User: How can an antibody grip a surface where charged side chains lie among exposed hydrophobic ones, mostly on β-strands? My target is single-stranded DNA-binding protein.

Target: MAGSVNKVILVGNLGKDPEIRRTQDGRPIANLSIATSETWRDKNSGERKEKTEWHRVVIFNEGLCKVAEQYLKKGAKVYIEGALQTRKWTDQSGVEKYSTEVVLQGFNSTLTMLDGRGGGGGGSFGEEPGGDFGSSGPVSSAPRRAVAAGGGGRNSDMDDDIPF

Starting Fv: VH: QVQLVQSGAEVKKPGSSVKVSCKASGYPLSFYFMHWVRQAPGQGLEWIGWIYAFKNGAEYNEKFKGKATITADESTNTAYMELSSLRSEDTAVYYCARARFSGAFDYWGQGTLVTVSS VL: DIQMTQSPSTLSASVGDRVTITCRSSQSLLNSNGNTYLEWYQQKPGKAPKLLIYKASNLQSGVPARFSGSGSGTEFTLTISSLQPDDFATYYCFQGLRSPETFGQGTKVEVK

This is the structural model for those sequences.
Amino acid sequence: MAGSVNKVILVGNLGKDPEIRRTQDGRPIANLSIATSETWRDKNSGERKEKTEWHRVVIFNEGLCKVAEQYLKKGAKVYIEGALQTRKWTDQSGVEKYSTEVVLQGFNSTLTMLDGRGGGGGGSFGEEPGGDFGSSGPVSSAPRRAVAAGGGGRNSDMDDDIPF
Amino acid sequence: QVQLVQSGAEVKKPGSSVKVSCKASGYPLSFYFMHWVRQAPGQGLEWIGWIYAFKNGAEYNEKFKGKATITADESTNTAYMELSSLRSEDTAVYYCARARFSGAFDYWGQGTLVTVSS
Amino acid sequence: DIQMTQSPSTLSASVGDRVTITCRSSQSLLNSNGNTYLEWYQQKPGKAPKLLIYKASNLQSGVPARFSGSGSGTEFTLTISSLQPDDFATYYCFQGLRSPETFGQGTKVEVK
């Protein structure tokens, strides 16, 4: 279809470890859950506000799946470029439902790690023991127990808090 | 809320085939890898393979290539595993399981006993 | 293929005992991202397996705190600090790092 654009750019953090598999004939698949967060001060109350959106990302590109497999874990910060795709499914009561995800397939797809090596994961996260637990162990504020929610998520086993 | 419900027990003759179903509820089947695991009577767990319904195929443990065929139907939110050319050694309980990430099977079907009597 | 070997195969124990099960892999289960893809499952007769521990040491939600996992590389341990009646079952380790995914042969914990 001439004159159409379907392009999504996300900068955010992985909410959980990627799931990565290869088909029988070697084609790779990686599933990612990426959080993007927006913070601001409420003009009426003066309070700091935060809104987090969760994005399902699927990668079919060989090179990008290798990067995800070898280097990405819960909390990693990434830049991605992909395309929206909406899939139909039917729930158990027969109601048709639609779910949308970002697909990285083909040469127009991009995955770039934004965590610096010197920072040991970008100094950004509160991870579980083993380096992927998480919250924002991060940087200036922080972290775990008493932490304000941020791109870091919750402070216990955060896998249960992620919608997908 | 997430639930995997498998089809009922089957008794089969050698040489025939069987198709076990695994109906997913609470989530879209095509968004997750669905695995199949078997357990012969008195034995341990053995990984068979997986399906990812969205735009791709499956992978099989080499031991089960040619024996098992894993498929999925997005319109009914159901995964299937067909076992062909049944032999008495194929007698086992067959489980479906959803993977959260590399392994991490957090939801399992109740299991389907397939008995092959010779 | 990565072989997973558990010991002991069978363990007799009483309520209140500290139980330790070991699992050895033929290759390191450490991924380059820093994660170790080793899991423990519990299975009771006639029931599906239940995930207890993932990434070697993380307790799955809803699993009692008396369960813990430890280890790295090729050697791993599941510990039940004080065995309860509900804990008599068979336990499996599992590696999710390399295809084909493999389970240990199982350790049956039974009443002494």
């Amino acid at each position: 279809m001439a004159g159409s654009v379907n392009k999504v750019i996300l900068v955010g953090n992985l909410g959980k470890d990627p799931e990565i598999r290869r088909t029988q004939d070697g084609r790779p698949i990686a599933n990612l859950s990426i959080a993007t967060s927006e913070t601001w001060r409420d003009k009426n109350s003066g309070e700091r506000k935060e809104k987090t959106e969760w994005h399902r990302v699927v990668i079919f590109n060989e090179g990008l799946c290798k990067v995800a497999e070898q280097y990405l874990k819960k909390g990693a910060k990434v830049y991605i470029e992909g395309a929206l795709q909406t899939r139909k499914w039917t729930d158990q009561s027969g109601v048709e439902k639609y779910s949308t995800e970002v697909v990285l397939q083909g040469f127009n797809s991009t995955l770039t790690m934004l965590d610096g090596r010197g920072g040991g994961g970008g100094g950004s996260f509160g991870e579980e023991p083993g380096g992927d637990f998480g919250s924002s162990g991060p940087v200036s504020s922080a972290p775990r127990r008493a932490v304000a929610a941020g791109g870091g998520g919750r402070n216990s086993d955060m896998d249960d808090d992620i919608p997908f | 809320q997430v639930q995997l419900v498998q089809s009922g027990a089957e008794v089969k003759k050698p040489g025939s085939s069987v198709k076990v179903s695994c109906k997913a509820s609470g989530y879209p089947l095509s968004f997750y890898f669905m695995h199949w695991v078997r357990q012969a009577p008195g034995q341990g767990l053995e990984w068979i393979g997986w399906i990812y319904a969205f735009k791709n195929g499956a992978e099989y443990n080499e031991k089960f290539k040619g024996k098992a065929t894993i498929t999925a139907d997005e319109s009914t939110n159901t995964a299937y595993m067909e076992l062909s050319s049944l032999r008495s050694e194929d007698t086992a309980v067959y489980y479906c399981a959803r993977a959260r990430f590399s392994g991490a099977f957090d939801y399992w079907g109740q299991g389907t006993l397939v008995t092959v009597s010779s | 293929d990565i072989q997973m070997t558990q010991s002991p195969s069978t363990l007799s124990a009483s309520v209140g005992d500290r139980v330790t099960i070991t699992c050895r892999s033929s290759q390191s289960l450490l991924n380059s991202n820093g994660n170790t893809y080793l899991e423990w499952y519990q299975q009771k007769p006639g029931k599906a397996p239940k995930l207890l521990i993932y990434k070697a040491s993380n307790l799955q939600s809803g699993v009692p705190a008396r369960f813990s996992g430890s280890g790295s590389g090729t050697e791993f341990t599941l510990t039940i600090s004080s065995l309860q009646p509900d804990d008599f079952a068979t336990y499996y380790c599992f590696q999710g790092l390399r295809s084909p995914e493999t389970f240990g042969q199982g350790t049956k914990v039974e009443v002494k």

Advisor: It has to cover nonpolar patches without burying charges unpartnered. All structures and binding effects here come from computation, not experiment. Numbering is sequential along each chain, and antibody residues are marked heavy or light.

User: What happens with heavy F54->W and A99->Y plus light Y37->H and Y54->K?

Advisor: This variant is predicted to be harmful. Heavy F54 originally rests against target F60, Q85 and R87, while the other three only graze the target. Larger rings may crowd the interface, but no reliable pose emerges to show it. The starting design remains the incumbent, the best so far.

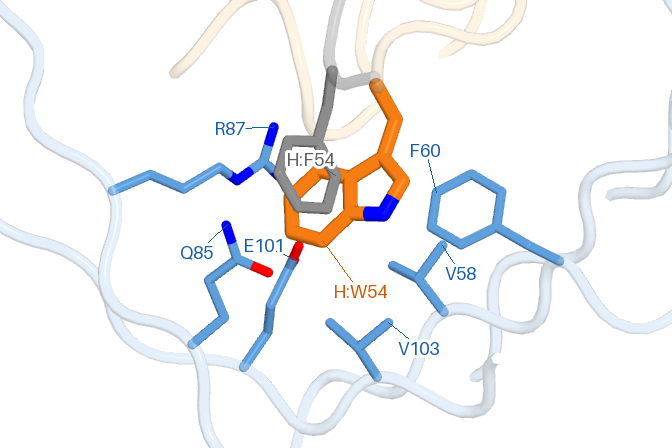
Heavy F54->W overlaid on the earlier pose, old side chain gray and new orange, with target residues including F60, Q85 and R87 in blue. Each close-up shows one of several predicted models, with close polar atoms joined by dashes; the discussion ignores those that don't recur across predictions.

User: And heavy G57->L and E59->N with light G96->S?

Advisor: Together they are predicted to be helpful, making this the incumbent. Heavy N59 trades packing on target T23 for contact with Q24 and a hydrogen bond to its backbone. Heavy L57 brushes target T23, R27 and I29, and light S96 gains a backbone hydrogen bond to target R21. The pose also shifts, bringing heavy F101 against target I29, so no single substitution earns the credit.

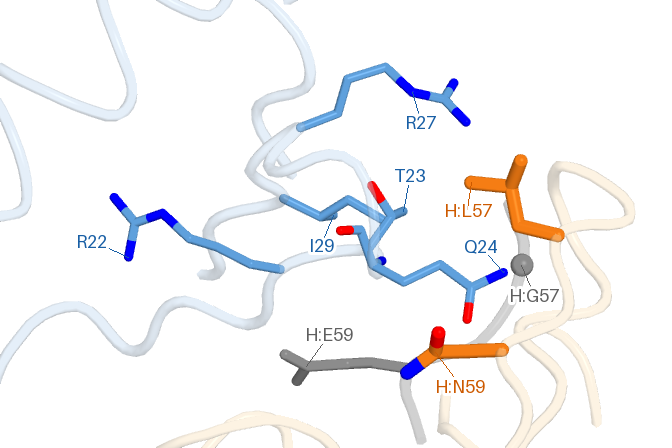
Heavy E59->N and G57->L beside target T23, Q24, R27 and I29.

User: What about heavy F33->E and F101->D with light S96->Q?

Advisor: They are predicted to be very harmful. In the incumbent, heavy F33 lies against target R21, and heavy F101 covers target E19, I29, A30 and N31. The variant cannot be placed with confidence; losing both rings and adding acid near target E19 are plausible causes.

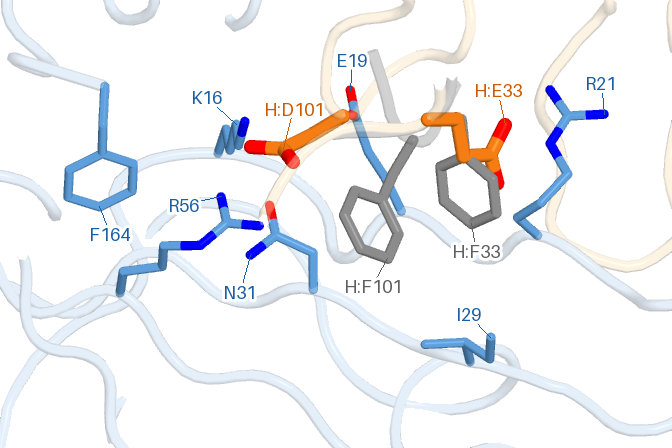
Heavy F101->D and F33->E on the earlier pose, near target E19, R21 and I29.

User: Heavy Y52->M alone?

Advisor: That substitution is predicted to be strongly harmful. The tyrosine sits against target I29 and F60, and no dependable pose remains without it. Since methionine is also hydrophobic, the ring's shape probably matters.

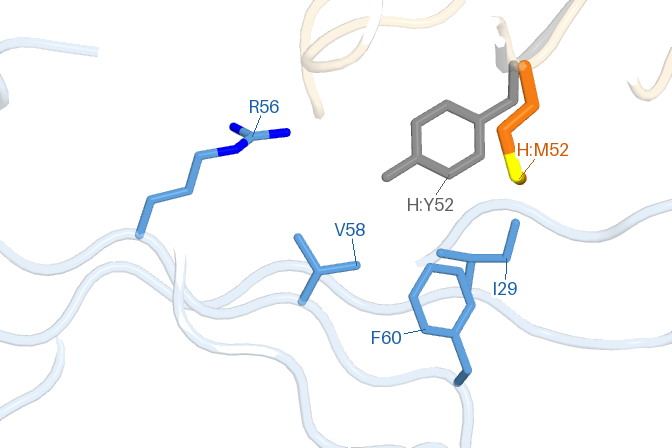
Heavy Y52->M on the earlier pose, near target I29, V58 and F60.

User: How does heavy F101->Q fare?

Advisor: It is predicted to be very harmful, leaving the binding mode uncertain. A flexible amide presumably cannot replace the flat, nonpolar face lying across target E19, I29, A30 and N31.

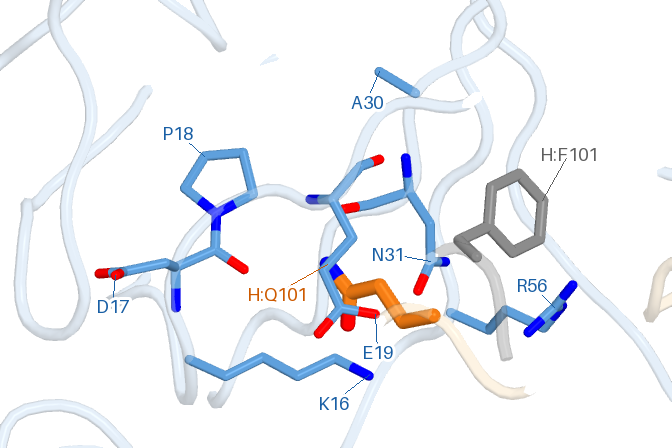
Heavy F101->Q on the earlier pose, near target E19, A30 and N31.

User: What of heavy K55->F, A99->G and R100->L with light P100->V?

Advisor: This set is predicted to be helpful and is carried forward. Heavy K55 touches target F60 and hydrogen-bonds to Q105, whereas phenylalanine spreads over target I29, V58, F60, V103 and Q105. Heavy L57 also settles onto target I29 and F60, as heavy Y52 and F54 release F60. The other three substituted residues make little or no contact. Better hydrophobic coverage is a likely explanation, though heavy K55->F is not tested alone.

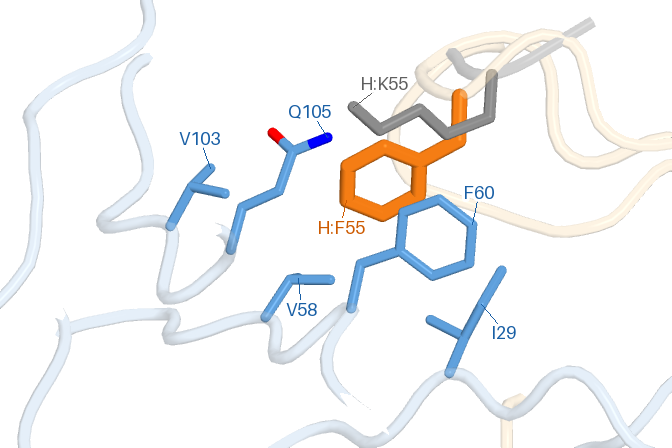
Heavy K55->F with target I29, V58, F60, V103 and Q105.

User: And the reversion light S96->G?

Advisor: Reverting is predicted to be very harmful. The contacts do not readily explain why, since both residues bond to target R21 through their backbone. Elsewhere, light N35 loses a hydrogen bond to target D17, while heavy S102 gains one to target E19. Glycine may loosen the loop.

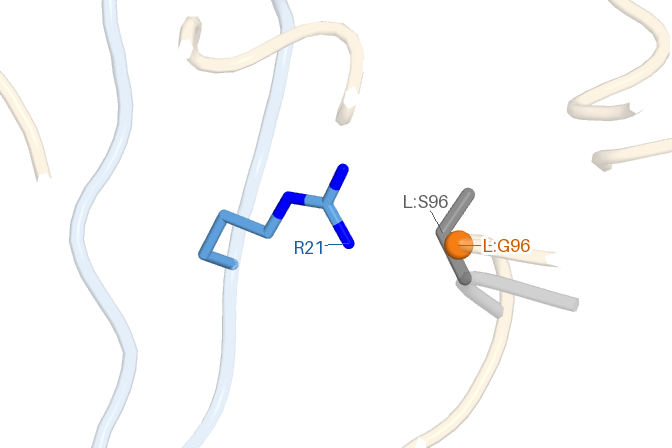
Light S96->G beside target R21.

User: Suppose heavy S30->E, L57->S and N59->H come with light V100->L?

Advisor: The combination is predicted to be severely harmful, with no trustworthy pose. Serine probably forfeits heavy L57's packing against target T23, I29 and F60, and histidine may disrupt heavy N59's bond to the target Q24 backbone. The other two positions start with only glancing contacts.

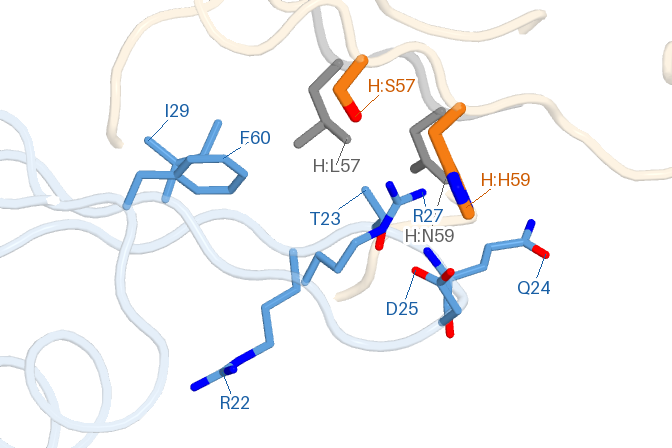
Heavy L57->S and N59->H on the earlier pose, near target T23, Q24, I29 and F60.

User: Heavy Y27->M and W50->S with light S96->E?

Advisor: These are predicted to be very harmful. In the incumbent, heavy Y27 skims target W89, heavy W50 leans on target T23, and light S96 bonds to target R21. Glutamate near arginine might look attractive, but no convincing complex forms, and the three effects cannot be separated.

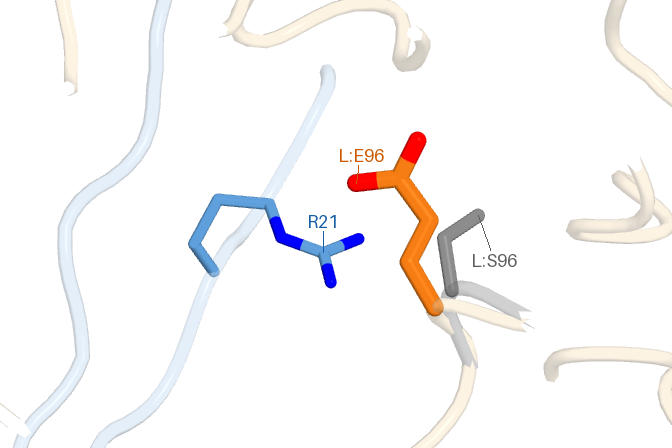
Light S96->E on the earlier pose, beside target R21.

User: What does heavy W50->T do by itself?

Advisor: Even alone, it is predicted to be strongly harmful, and the pose becomes uncertain. The tryptophan's packing on target T23 seems modest for such an effect, so its bulk may also brace the surrounding antibody loops.

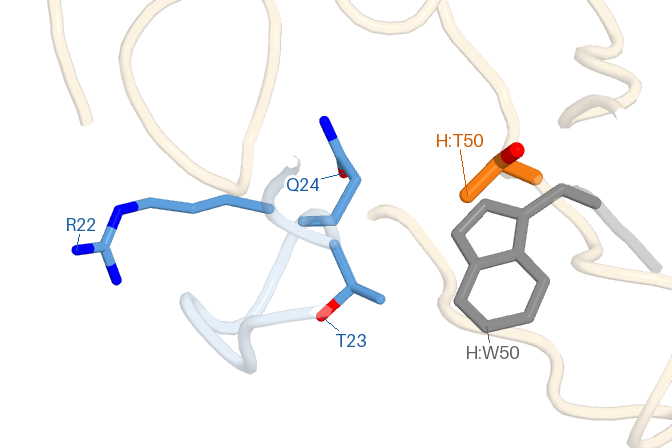
Heavy W50->T with target R22, T23 and Q24.

User: And heavy F101->S?

Advisor: Serine here is predicted to be very harmful and yields no reliable placement. It is probably too small to span target E19, I29, A30 and N31. Taken with glutamine and aspartate, this suggests that CDR-H3 needs a large nonpolar side chain here.

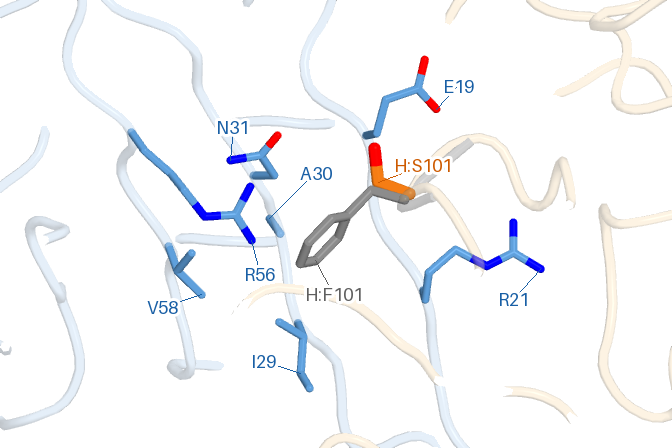
Heavy F101->S on the earlier pose, near target E19, I29, A30 and N31.

User: What about its neighbour, heavy S102->R?

Advisor: That is predicted to be highly harmful. The serine lightly touches target E19 and R21. Arginine could pair with the former, but may instead be crowded or repelled by the latter; there is no dependable structure to check.

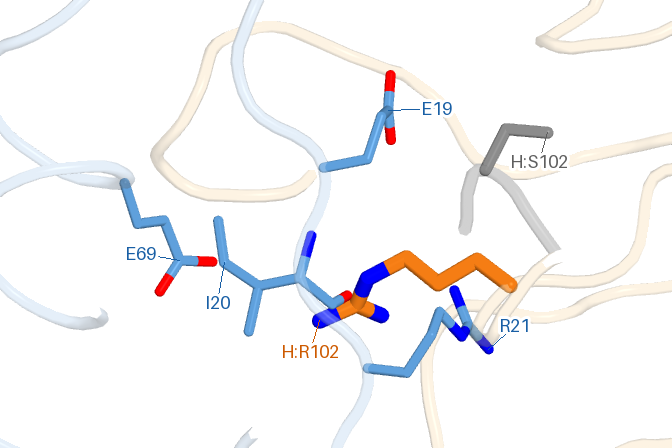
Heavy S102->R on the earlier pose, near target E19, R21 and E69.

User: Heavy Y27->I, F33->A and G103->D together?

Advisor: The trio is predicted to be very harmful, leaving no clear binding mode. Alanine removes heavy F33's ring from target R21, while aspartate adds bulk and charge where heavy G103 just reaches that arginine. Either could matter, as could replacing heavy Y27 near target W89.

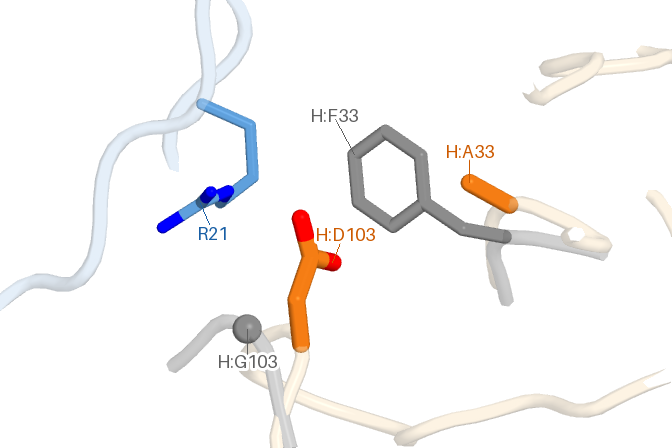
Heavy G103->D and F33->A on the earlier pose, beside target R21.

User: How about heavy Y27->S, F31->E and F55->V with light K55->H?

Advisor: This variant is predicted to be very harmful, and it docks differently. Heavy F31's contacts with target R56, R87, S99, T100 and E101 vanish, as does light K55's salt bridge to target E19. Heavy V55 meets target L64 and S109 instead of the patch around F60. Too many anchors have probably gone at once.

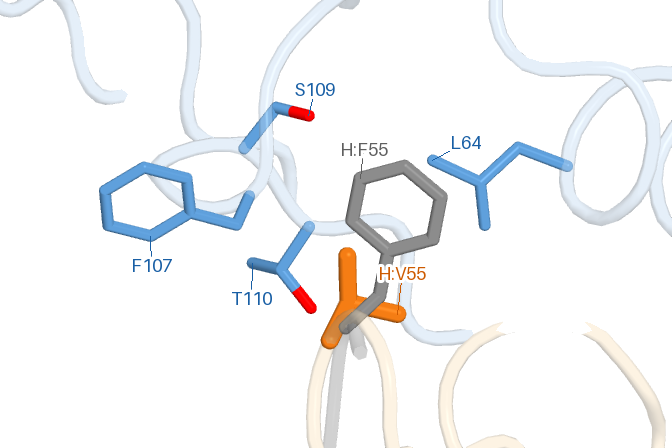
Heavy F55->V near target L64 and S109, with the incumbent overlaid on the variant's pose.

User: And heavy P28->N and N59->E with light S96->D and V100->P?

Advisor: They are predicted to be strongly harmful. In the incumbent, heavy P28 nestles against target W89 and S99, while heavy N59 and light S96 hydrogen-bond to target Q24 and R21, respectively. The variant may disturb any of these, but its pose is too uncertain to say which.

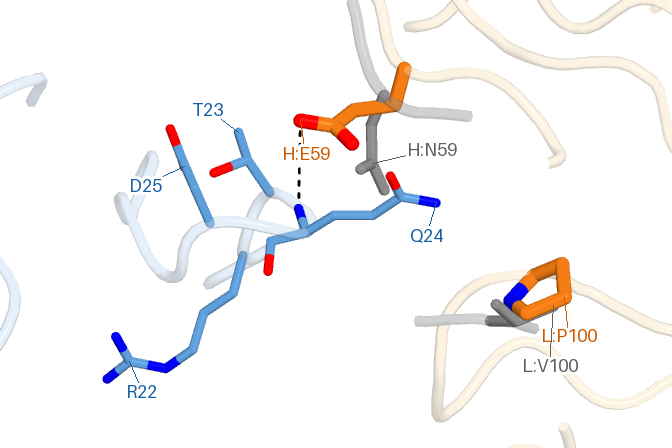
Heavy N59->E and light V100->P with target R22, T23, Q24 and D25.

User: What does heavy S30->A do?

Advisor: It is predicted to be helpful and joins the incumbent. Serine only grazes target R87, and alanine makes no lasting contact, so the benefit appears indirect. Heavy S75 gains backbone hydrogen bonding with target T90 and heavy N77 meets target W89, although heavy F31 stops packing on target R56. Removing the hydroxyl may let the framework settle against that strand.

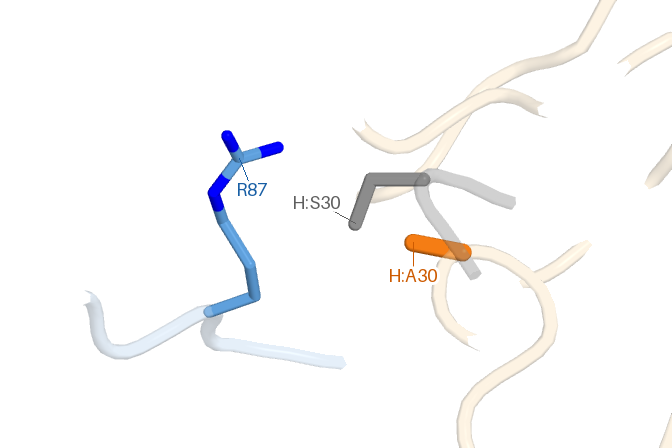
Heavy S30->A beside target R87.

User: Which design comes out best overall?

Advisor: This incumbent does, carrying heavy S30->A, K55->F, G57->L, E59->N, A99->G and R100->L with light G96->S and P100->V. Relative to the start, the set is predicted to be very helpful, and its interface is modelled with confidence.

Final Fv: VH: QVQLVQSGAEVKKPGSSVKVSCKASGYPLAFYFMHWVRQAPGQGLEWIGWIYAFFNLANYNEKFKGKATITADESTNTAYMELSSLRSEDTAVYYCARGLFSGAFDYWGQGTLVTVSS VL: DIQMTQSPSTLSASVGDRVTITCRSSQSLLNSNGNTYLEWYQQKPGKAPKLLIYKASNLQSGVPARFSGSGSGTEFTLTISSLQPDDFATYYCFQSLRSVETFGQGTKVEVK

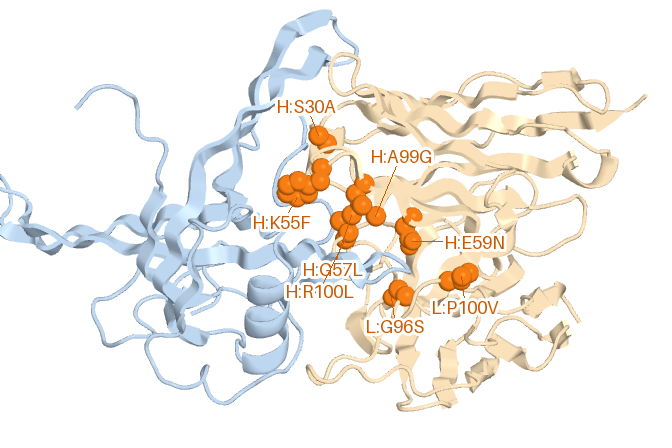
The whole final complex, target pale blue and antibody pale orange, with side chains that differ from the start as orange spheres.

User: So what does this target want from a binder?

Advisor: The predictions favor hydrophobic cover around target I29 and F60, supplied by aromatic heavy Y52, F55 and F101 and aliphatic heavy L57. Further rings flank this core: heavy F33 on target R21, heavy W50 on target T23, and heavy F31 and F54 on target R87. Single substitutions support heavy W50, Y52 and F101 most directly; the rest is inferred from contacts and grouped changes.

Around these, the predictions favor an amide at heavy 59 for the target Q24 backbone, serine at light 96 beside target R21, and lysine at light 55 opposite target E19. They also prefer alanine to serine at heavy 30. They argue against trading the central rings for small, flexible or polar side chains, putting arginine at heavy 102, or returning light 96 to glycine. Every variant that adds an acidic residue also fares worse despite the target's arginines, though always alongside other substitutions.